Q: What chemical problem does this site pose for an antibody Fv?

A: The target, an ACT domain-containing protein from candidate division MSBL1, presents greasy helical side chains beside an acidic strand and loops of mixed character. A binder must cover the nonpolar surface without stranding the charges. Every structure and outcome here comes from a model, with nothing measured.

Q: The target sequence is: MIIDRESYKMSETERVLNFSIEDTDQLVEIIKGLTKLNVDVEADSTPSSIKITLQGPEHKVRNSVQKIQKLVEESKN

The starting design is: VH: EVQLVQSGAEVKKPGESLKISCKGSGYSLTYSWIGWVRQMPGKGLEWMGIIYVGNSDTRYSPSFQGQVTISADKSISTAYLQWSSLKASDTAMYYCARVKGLTGSADFWGQGTLVTVSS VL: DIVMTQSPDSLAVSLGERATINCKSSQSLFSRHTLFNSLAWYQQKPGQPPKLLIYWADNRASGVPDRFSGSGSGTDFTLTISSLQAEDVAVYYCQQTLSSPLTFGQGTKVEIK

A model of the two together, with the target as the first chain:
């Protein structure tokens, strides 16, 4: 990760999402899907969870949250 | 579509100041990292630094720390690179690029600004 | 700083043949945060800005032809052009995207033999 996550605390439009993760395959699928979003995204994972930080215009962030929720649900075994 | 438009070529003398710009066209840079890359004549790419336009969080390569100033004006979707006192060794092509926070890769590049510094 | 070393410095390949460019980093590029290797490849044609080809070592950027592929992990990475075309004559750069400063390799010039 090339950019300090604390730099995003000052963004005008930021959303932080946390999800429980069942296995590594789910985690990889989610992270790869994040590359298709039209907002600035950072990800930080553990063996059992992922924290996703989004920054962008409110409507794009809201739309991206919906896409992420769908991606997480669809990646479940 | 993302386009980054840089200011025009510059011919300067050693000791002069200079500020060049990188403006988003058809895309607001407010939520973007913009990186600056130097390419000296006939040489490779050198990473200079990066700025998050929305809050001006700025990071420099150690080789360029204190040598240039990277700044931004989010109200006009523009990032800047500036020198207070140019040297002949600053002669180079300078690119700006949008850097994705997730991958760290530069997926869109400006056309470049050629800076020539000679006496 | 992470040092990126490319080999060879230049390469001449016949049209339709395979071109292989190597890139080695002074330390592992694996990111525990993303679970990917933080390595990008760029193409730069004369008089043009660089163009992103590959991110995360093996992911093609949008609009990049299938003949370009990336592979490798840790410290050793490869860009492969499976069937060289005339428009592929360029200088190719690897870049580590793991940690600032985001250093580039020195470049590899690819020419038609």
């Amino acid at each position: 990760m090339i950019i300090d996550r604390e730099s995003y605390k000052m963004s005008e439009t930021e959303r932080v999402l946390n999800f429980s993760i069942e296995d590594t395959d789910q985690l990889v699928e989610i992270i790869k899907g994040l590359t298709k979003l039209n907002v600035d995204v950072e990800a930080d994972s553990t063996p059992s969870s992922i924290k996703i930080t989004l920054q962008g215009p409110e409507h794009k962030v809201r739309n991206s949250v919906q896409k992420i929720q769908k991606l997480v649900e669809e990646s479940k075994n | 579509e993302v386009q980054l438009v840089q200011s025009g070529a510059e011919v300067k003398k050693p000791g002069e100041s200079l500020k060049i710009s990188c403006k988003g066209s058809g895309y607001s840079l407010t939520y973007s990292w913009i990186g600056w890359v130097r390419q000296m004549p006939g040489k490779g790419l050198e990473w200079m630094g990066i700025i998050y336009v929305g809050n001006s969080d700025t990071r420099y390569s150690p080789s360029f720390q204190g040598q240039v100033t990277i700044s931004a004006d989010k109200s006009i979707s523009t990032a800047y690179l500036q020198w207070s006192s140019l040297k002949a060794s600053d002669t180079a092509m300078y690119y700006c690029a949008r850097v994705k926070g997730l991958t760290g890769s530069a997926d869109f590049w400006g056309q470049g600004t050629l800076v020539t510094v000679s006496s | 700083d992470i040092v990126m070393t490319q080999s060879p410095d230049s390469l001449a390949v016949s049209l339709g043949e395979r071109a292989t460019i190597n890139c080695k980093s002074s330390q592992s590029l694996f990111s525990r945060h993303t679970l990917f290797n933080s390595l990008a490849w760029y193409q730069q044609k004369p008089g043009q800005p660089p163009k992103l080809l590959i991110y995360w070592a093996d992911n093609r950027a949008s609009g990049v032809p299938d003949r370009f592929s990336g592979s490798g992990s840790g410290t050793d990475f490869t860009l492969t052009i499976s069937s060289l075309q005339a428009e592929d004559v360029a200088v190719y750069y690897c870049q580590q995207t793991l940690s600032s400063p985001l250093t580039f390799g020195q470049g590899t010039k690819v020419e038609i033999k």

How do they meet?

A: Numbering runs sequentially along each chain, and residues without a VH or VL label are the target's. VL Leu35, VL Phe36, VL Trp56 and VH Leu102 cover the helix from Leu27 to Thr35. VL His33 hydrogen-bonds to Asp44, and VH Tyr52 to Gln55. This design is the first running best.

Q: Does VH Asn55→Asp make the predicted association less stable?

A: Yes, it becomes less stable. This CDR-H2 asparagine only grazes Met10, and the variant cannot be placed reliably. Extra negative charge may be unwelcome near an acidic site.

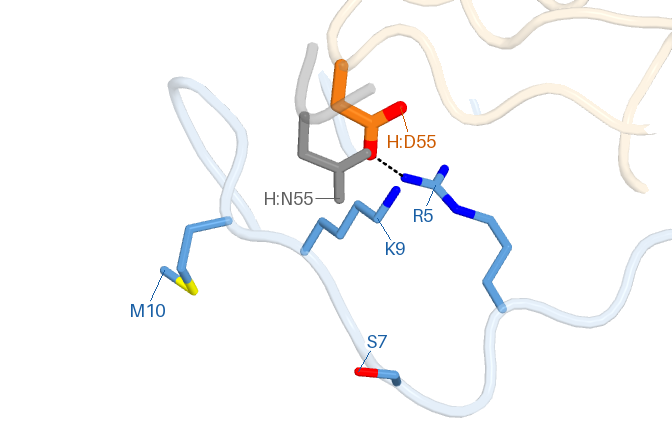
VH Asn55→Asp near Lys9 and Met10, with the old side chain gray, the new one orange and target residues blue. The close-ups each come from a single predicted structure, whose polar contacts are dashed; some don't hold up in repeat predictions, and the text doesn't count them.

Q: If we make VL Arg32→Met and VL Phe36→Tyr, do we lose predicted affinity?

A: Yes, it falls. In CDR-L1, the arginine brushes Ser45 and the phenylalanine rests against Ile31 and Lys32. The new binding geometry is uncertain. Losing a positive charge or bringing a hydroxyl to a greasy contact could each be responsible.

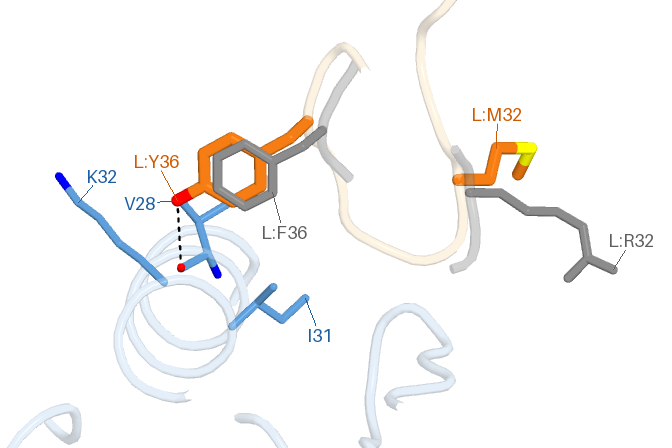
VL Phe36→Tyr and VL Arg32→Met, shown with Val28, Ile31 and Lys32.

Q: How does the design with VH Arg59→Tyr and VL Arg32→Asn fare against the running best?

A: It is predicted to fare worse. The arginines make only glancing contact, with Ser7 and Ser45 respectively, and no dependable arrangement emerges without them. Their charge may help at a distance, though their contributions cannot be separated.

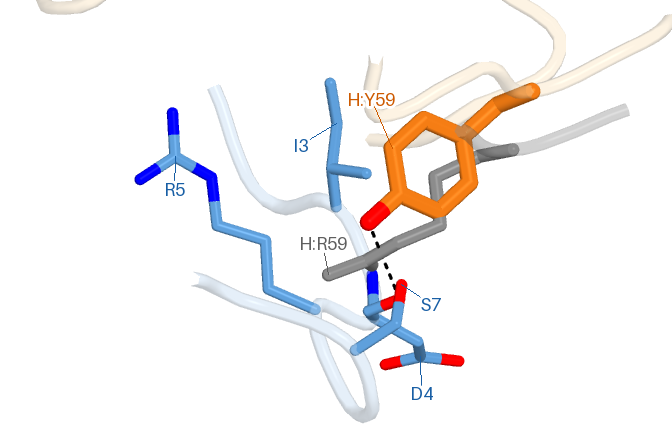
VH Arg59→Tyr near Ile3, Asp4 and Ser7.

Q: Does VH Asp57→Leu destabilize the modelled complex?

A: No, it becomes more stable, and this design is the new running best. The CDR-H2 aspartate skims Ser7, whereas leucine lightly touches Ile3. VH Tyr52 also loses its hydrogen bond to Gln55. With so little new contact, the benefit may come from removing an acid beside nonpolar surface.

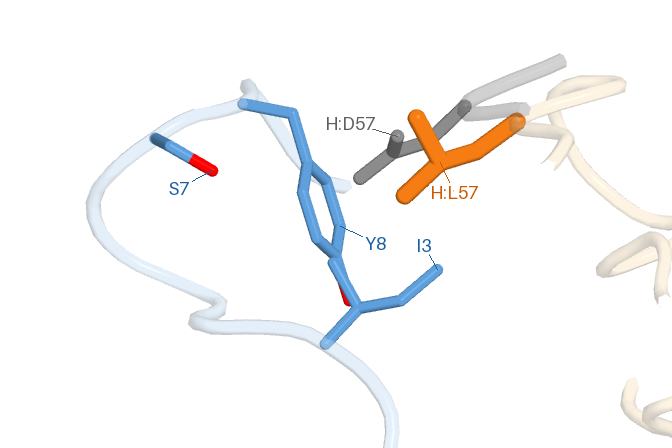
VH Asp57→Leu beside Ile3, Ser7 and Tyr8.

Q: If we make VL Leu98→Phe, does predicted affinity drop?

A: No, it is about the same, so leucine stays. Either side chain at this CDR-L3 position just reaches Met1, and the ring appears to add nothing useful.

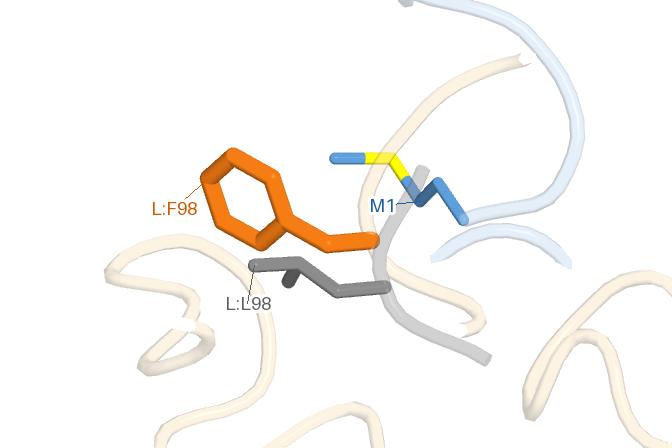
VL Leu98→Phe beside Met1.

Q: How does VH Ile50→Trp compare with the running best?

A: It fares worse in the prediction. The CDR-H2 isoleucine has slight contact with Ile2, and the tryptophan design has no trustworthy placement. The bulky indole may crowd its surroundings.

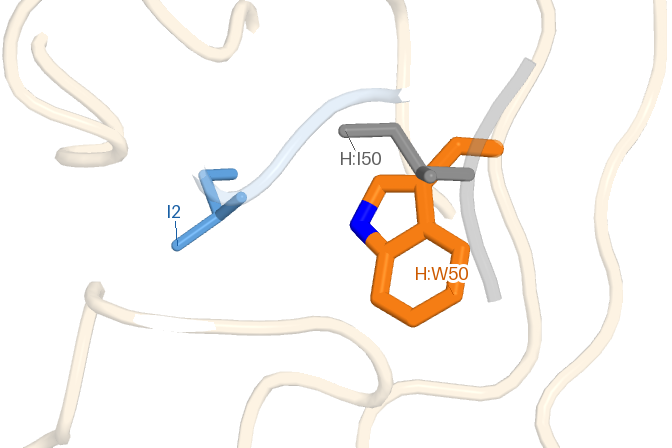
VH Ile50→Trp beside Ile2.

Q: Does VH Tyr52→Glu make the computed association less stable?

A: Yes, far less stable. In the running best, this tyrosine sits lightly against Asp40 and Gln55. The variant's contacts are unresolved, but glutamate plausibly both removes a useful ring and repels Asp40.

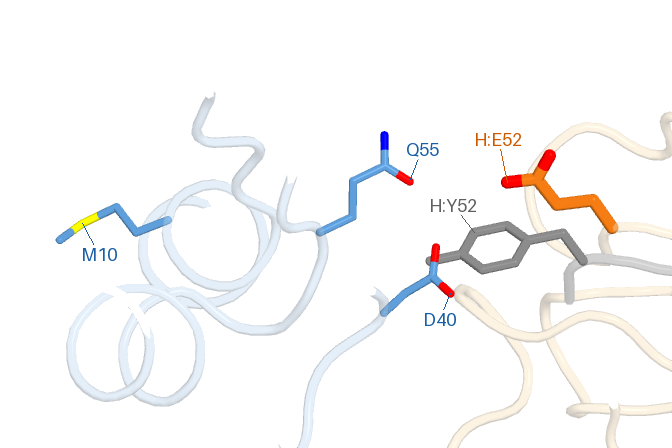
VH Tyr52→Glu near Met10, Asp40 and Gln55.

Q: If we make VH Leu57→Phe, do we lose predicted affinity?

A: No, it holds roughly level, and leucine is retained. Where leucine grazes Ile3, phenylalanine lies against Ser7 and Tyr8, and VH Asn55 gains a hydrogen bond to the Lys9 backbone. The added contact brings no clear advantage, consistent with removal of the original aspartate being what matters.

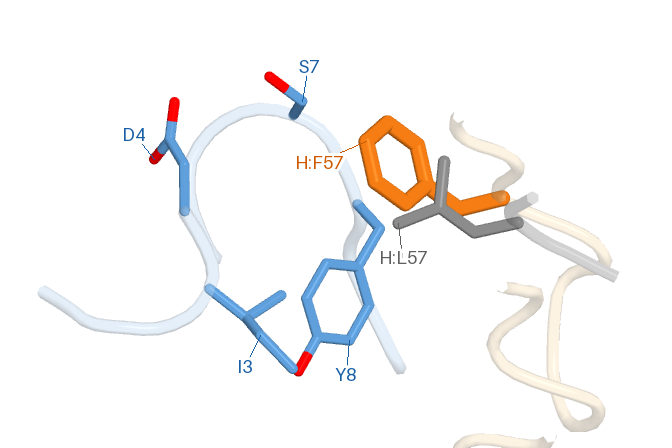
VH Leu57→Phe among Ile3, Ser7 and Tyr8.

Q: How does the design with VL His33→Phe and VL Ser99→Thr fare?

A: It is predicted to do worse than the running best. The histidine touches Met1 and Asp44 and hydrogen-bonds to the latter, while the CDR-L3 serine is at the fringe of Met1. The variant's position is unclear. Phenylalanine cannot make that hydrogen bond, a likely cost, though threonine may contribute.

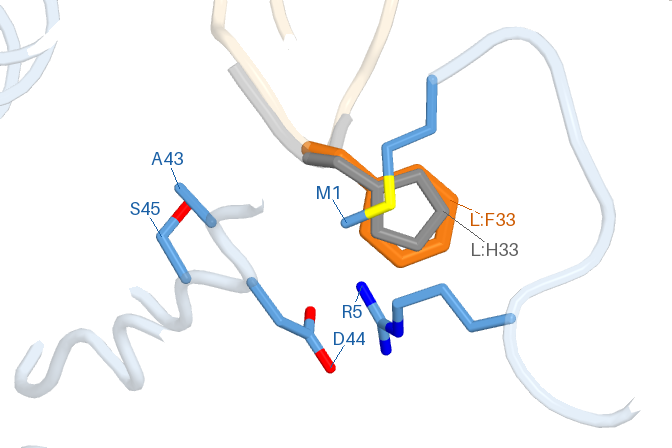
VL His33→Phe near Met1, Asp44 and Ser45.

Q: Do VH Asn55→Asp and VL Asn59→Leu together destabilize the predicted association?

A: Yes, it is less stable. VH Asn55 now brushes Tyr8, and VL Asn59, in CDR-L2, hydrogen-bonds to Lys32. Neither replacement can be located with confidence. Leucine cannot keep that bond, but the aspartate is unfavorable alone in the starting design, so leucine need not be the cause.

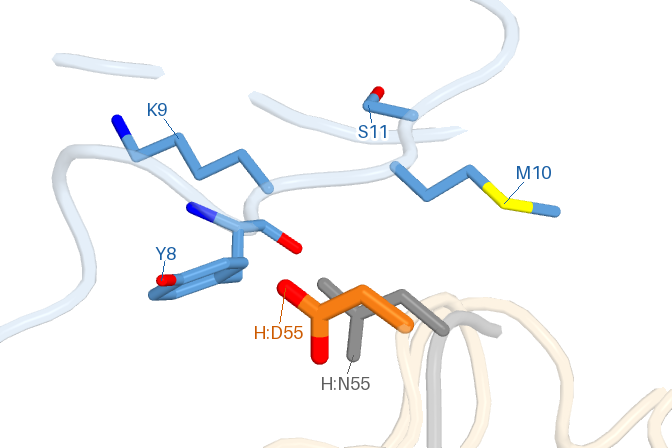
VH Asn55→Asp near Tyr8, Lys9 and Met10.

Q: If we make VH Val99→Thr and VL His33→Phe, do we lose modelled affinity?

A: Yes, it falls sharply. The CDR-H3 valine has marginal contact with Ile2, and the variant settles into no reliable geometry. The histidine's bond to Asp44 is again impossible, and threonine adds polarity near a greasy residue. Both designs with VL Phe33 lose ground, but neither isolates it.

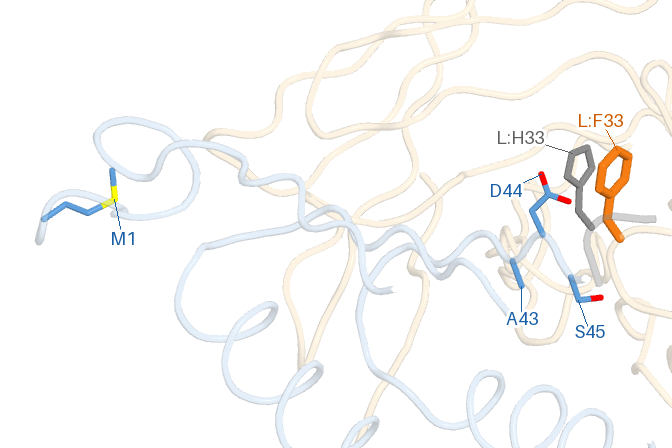
VL His33→Phe beside Met1, Ala43 and Asp44.

Q: How does the design with VH Tyr31→Asp and VL Leu35→Phe compare with the running best?

A: It is predicted to fare far worse. The CDR-H1 tyrosine lies across Glu12, Gly56 and Pro57, and the leucine nestles against Leu27 and Ile31. The new contacts are uncertain. Aspartate could repel Glu12 while giving up the ring's coverage, and phenylalanine might fit the helix poorly.

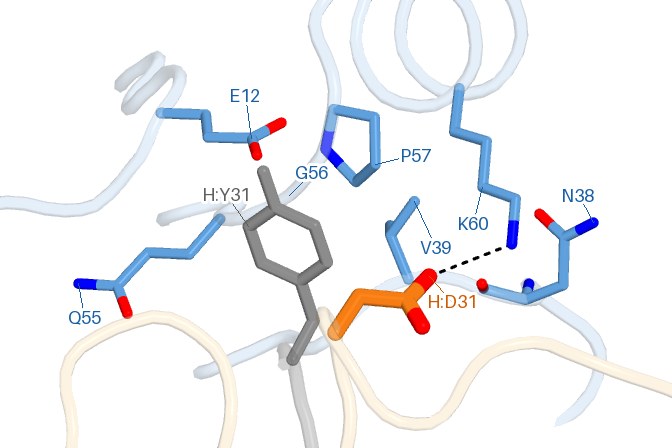
VH Tyr31→Asp near Glu12, Gly56 and Pro57.

Q: Do VH Gly101→Arg and VL Asn59→Gln make the computed association less stable?

A: No, it becomes far more stable, making this the running best. The CDR-H3 glycine hardly engages Asp40 and Val41, whereas arginine lies against Tyr8 and forms salt bridges with Asp40 and Glu42. Glutamine gives up the hydrogen bond to Lys32 for a light touch, and VL Leu35 and VL Phe36 gain contact with Val28. Pairing with the acidic strand is the likeliest explanation, although the substitutions arrive together.

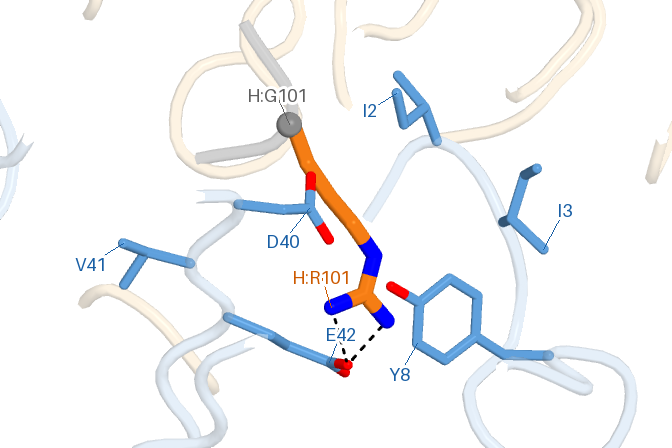
VH Gly101→Arg among Tyr8, Asp40 and Glu42.

Q: If we make VH Arg101→Lys, do we lose predicted affinity?

A: Yes, it falls, so arginine stays. Lysine still touches both acids but bridges only to Glu42, and it loses Tyr8. Elsewhere, VL Tyr55 gains contact with Thr35 and VL His33 leaves Met1. Charge alone seems insufficient: arginine's broad, flat guanidinium can span neighboring carboxylates and rest against a ring.

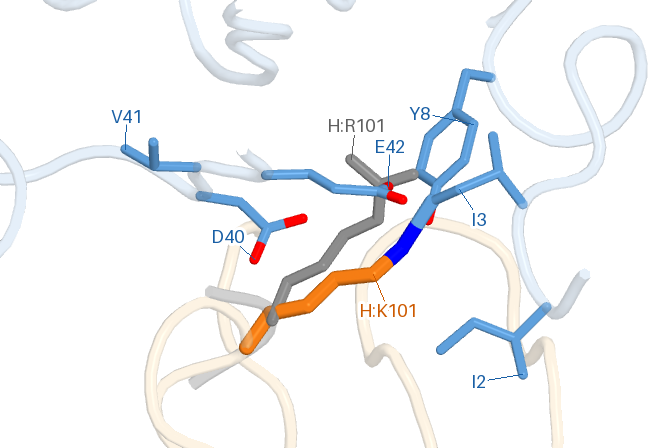
VH Arg101→Lys among Tyr8, Asp40 and Glu42.

Q: How does the design with VL Thr34→Leu and VL Ser100→Glu fare?

A: It is predicted to fare far worse than the running best. Like threonine, leucine only skims Ile31 and Ala43, adding a touch of Ser45. Serine brushes Ile2, while glutamate finds no lasting partner. VH Trp33 loses Ile3, VH Tyr52 loses Met10, and the VL Arg32 backbone loses its hydrogen bond to Ser45. The disturbance appears to spread across both chains, and either substitution could cause it.

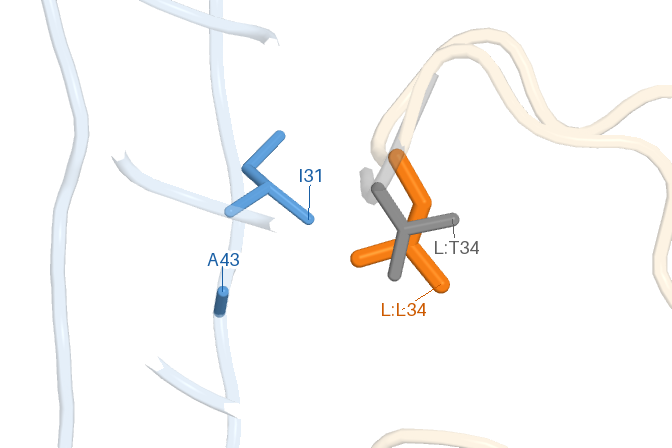
VL Thr34→Leu beside Ile31 and Ala43.

Q: Which design is best overall?

A: The one carrying VH Asp57→Leu, VH Gly101→Arg and VL Asn59→Gln. It is predicted to bind far better than the start, with moderate confidence in its interface.

Its sequence is: VH: EVQLVQSGAEVKKPGESLKISCKGSGYSLTYSWIGWVRQMPGKGLEWMGIIYVGNSLTRYSPSFQGQVTISADKSISTAYLQWSSLKASDTAMYYCARVKRLTGSADFWGQGTLVTVSS VL: DIVMTQSPDSLAVSLGERATINCKSSQSLFSRHTLFNSLAWYQQKPGQPPKLLIYWADQRASGVPDRFSGSGSGTDFTLTISSLQAEDVAVYYCQQTLSSPLTFGQGTKVEIK

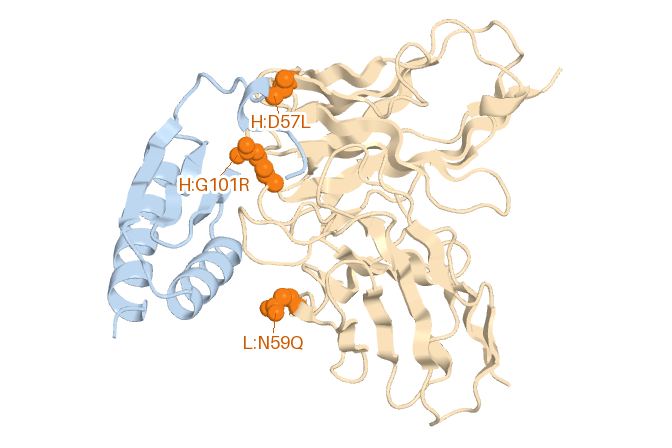
The final complex, with the target pale blue, the binder pale orange and side chains that differ from the start as orange spheres.

Q: What does this target want from a binder?

A: The predictions favor polar partners along the acidic strand: arginine rather than lysine at VH 101 for Asp40 and Glu42, VH Trp33 hydrogen-bonding to Asp40, and VL His33 to Asp44. Backbone bonds to Val41 and Ser45 accompany these.

Around them, the modelled interface uses nonpolar and aromatic side chains. VL Leu35, VL Phe36, VL Trp56 and VH Leu102 cover the helix, VH Tyr31 covers Gly56 and Pro57, VH Tyr52 meets Met10, and VL Leu102 meets Ile2. Near Tyr8, VH 57 is better as leucine or phenylalanine than as aspartate.

The predictions disfavor added acids, clearly at VH 52 and VH 55 and possibly at VH 31 and VL 100, as well as tryptophan at VH 50. Paired substitutions also suggest caution about removing the arginines at VH 59 and VL 32 or the hydrogen-bonding side chain at VL 33.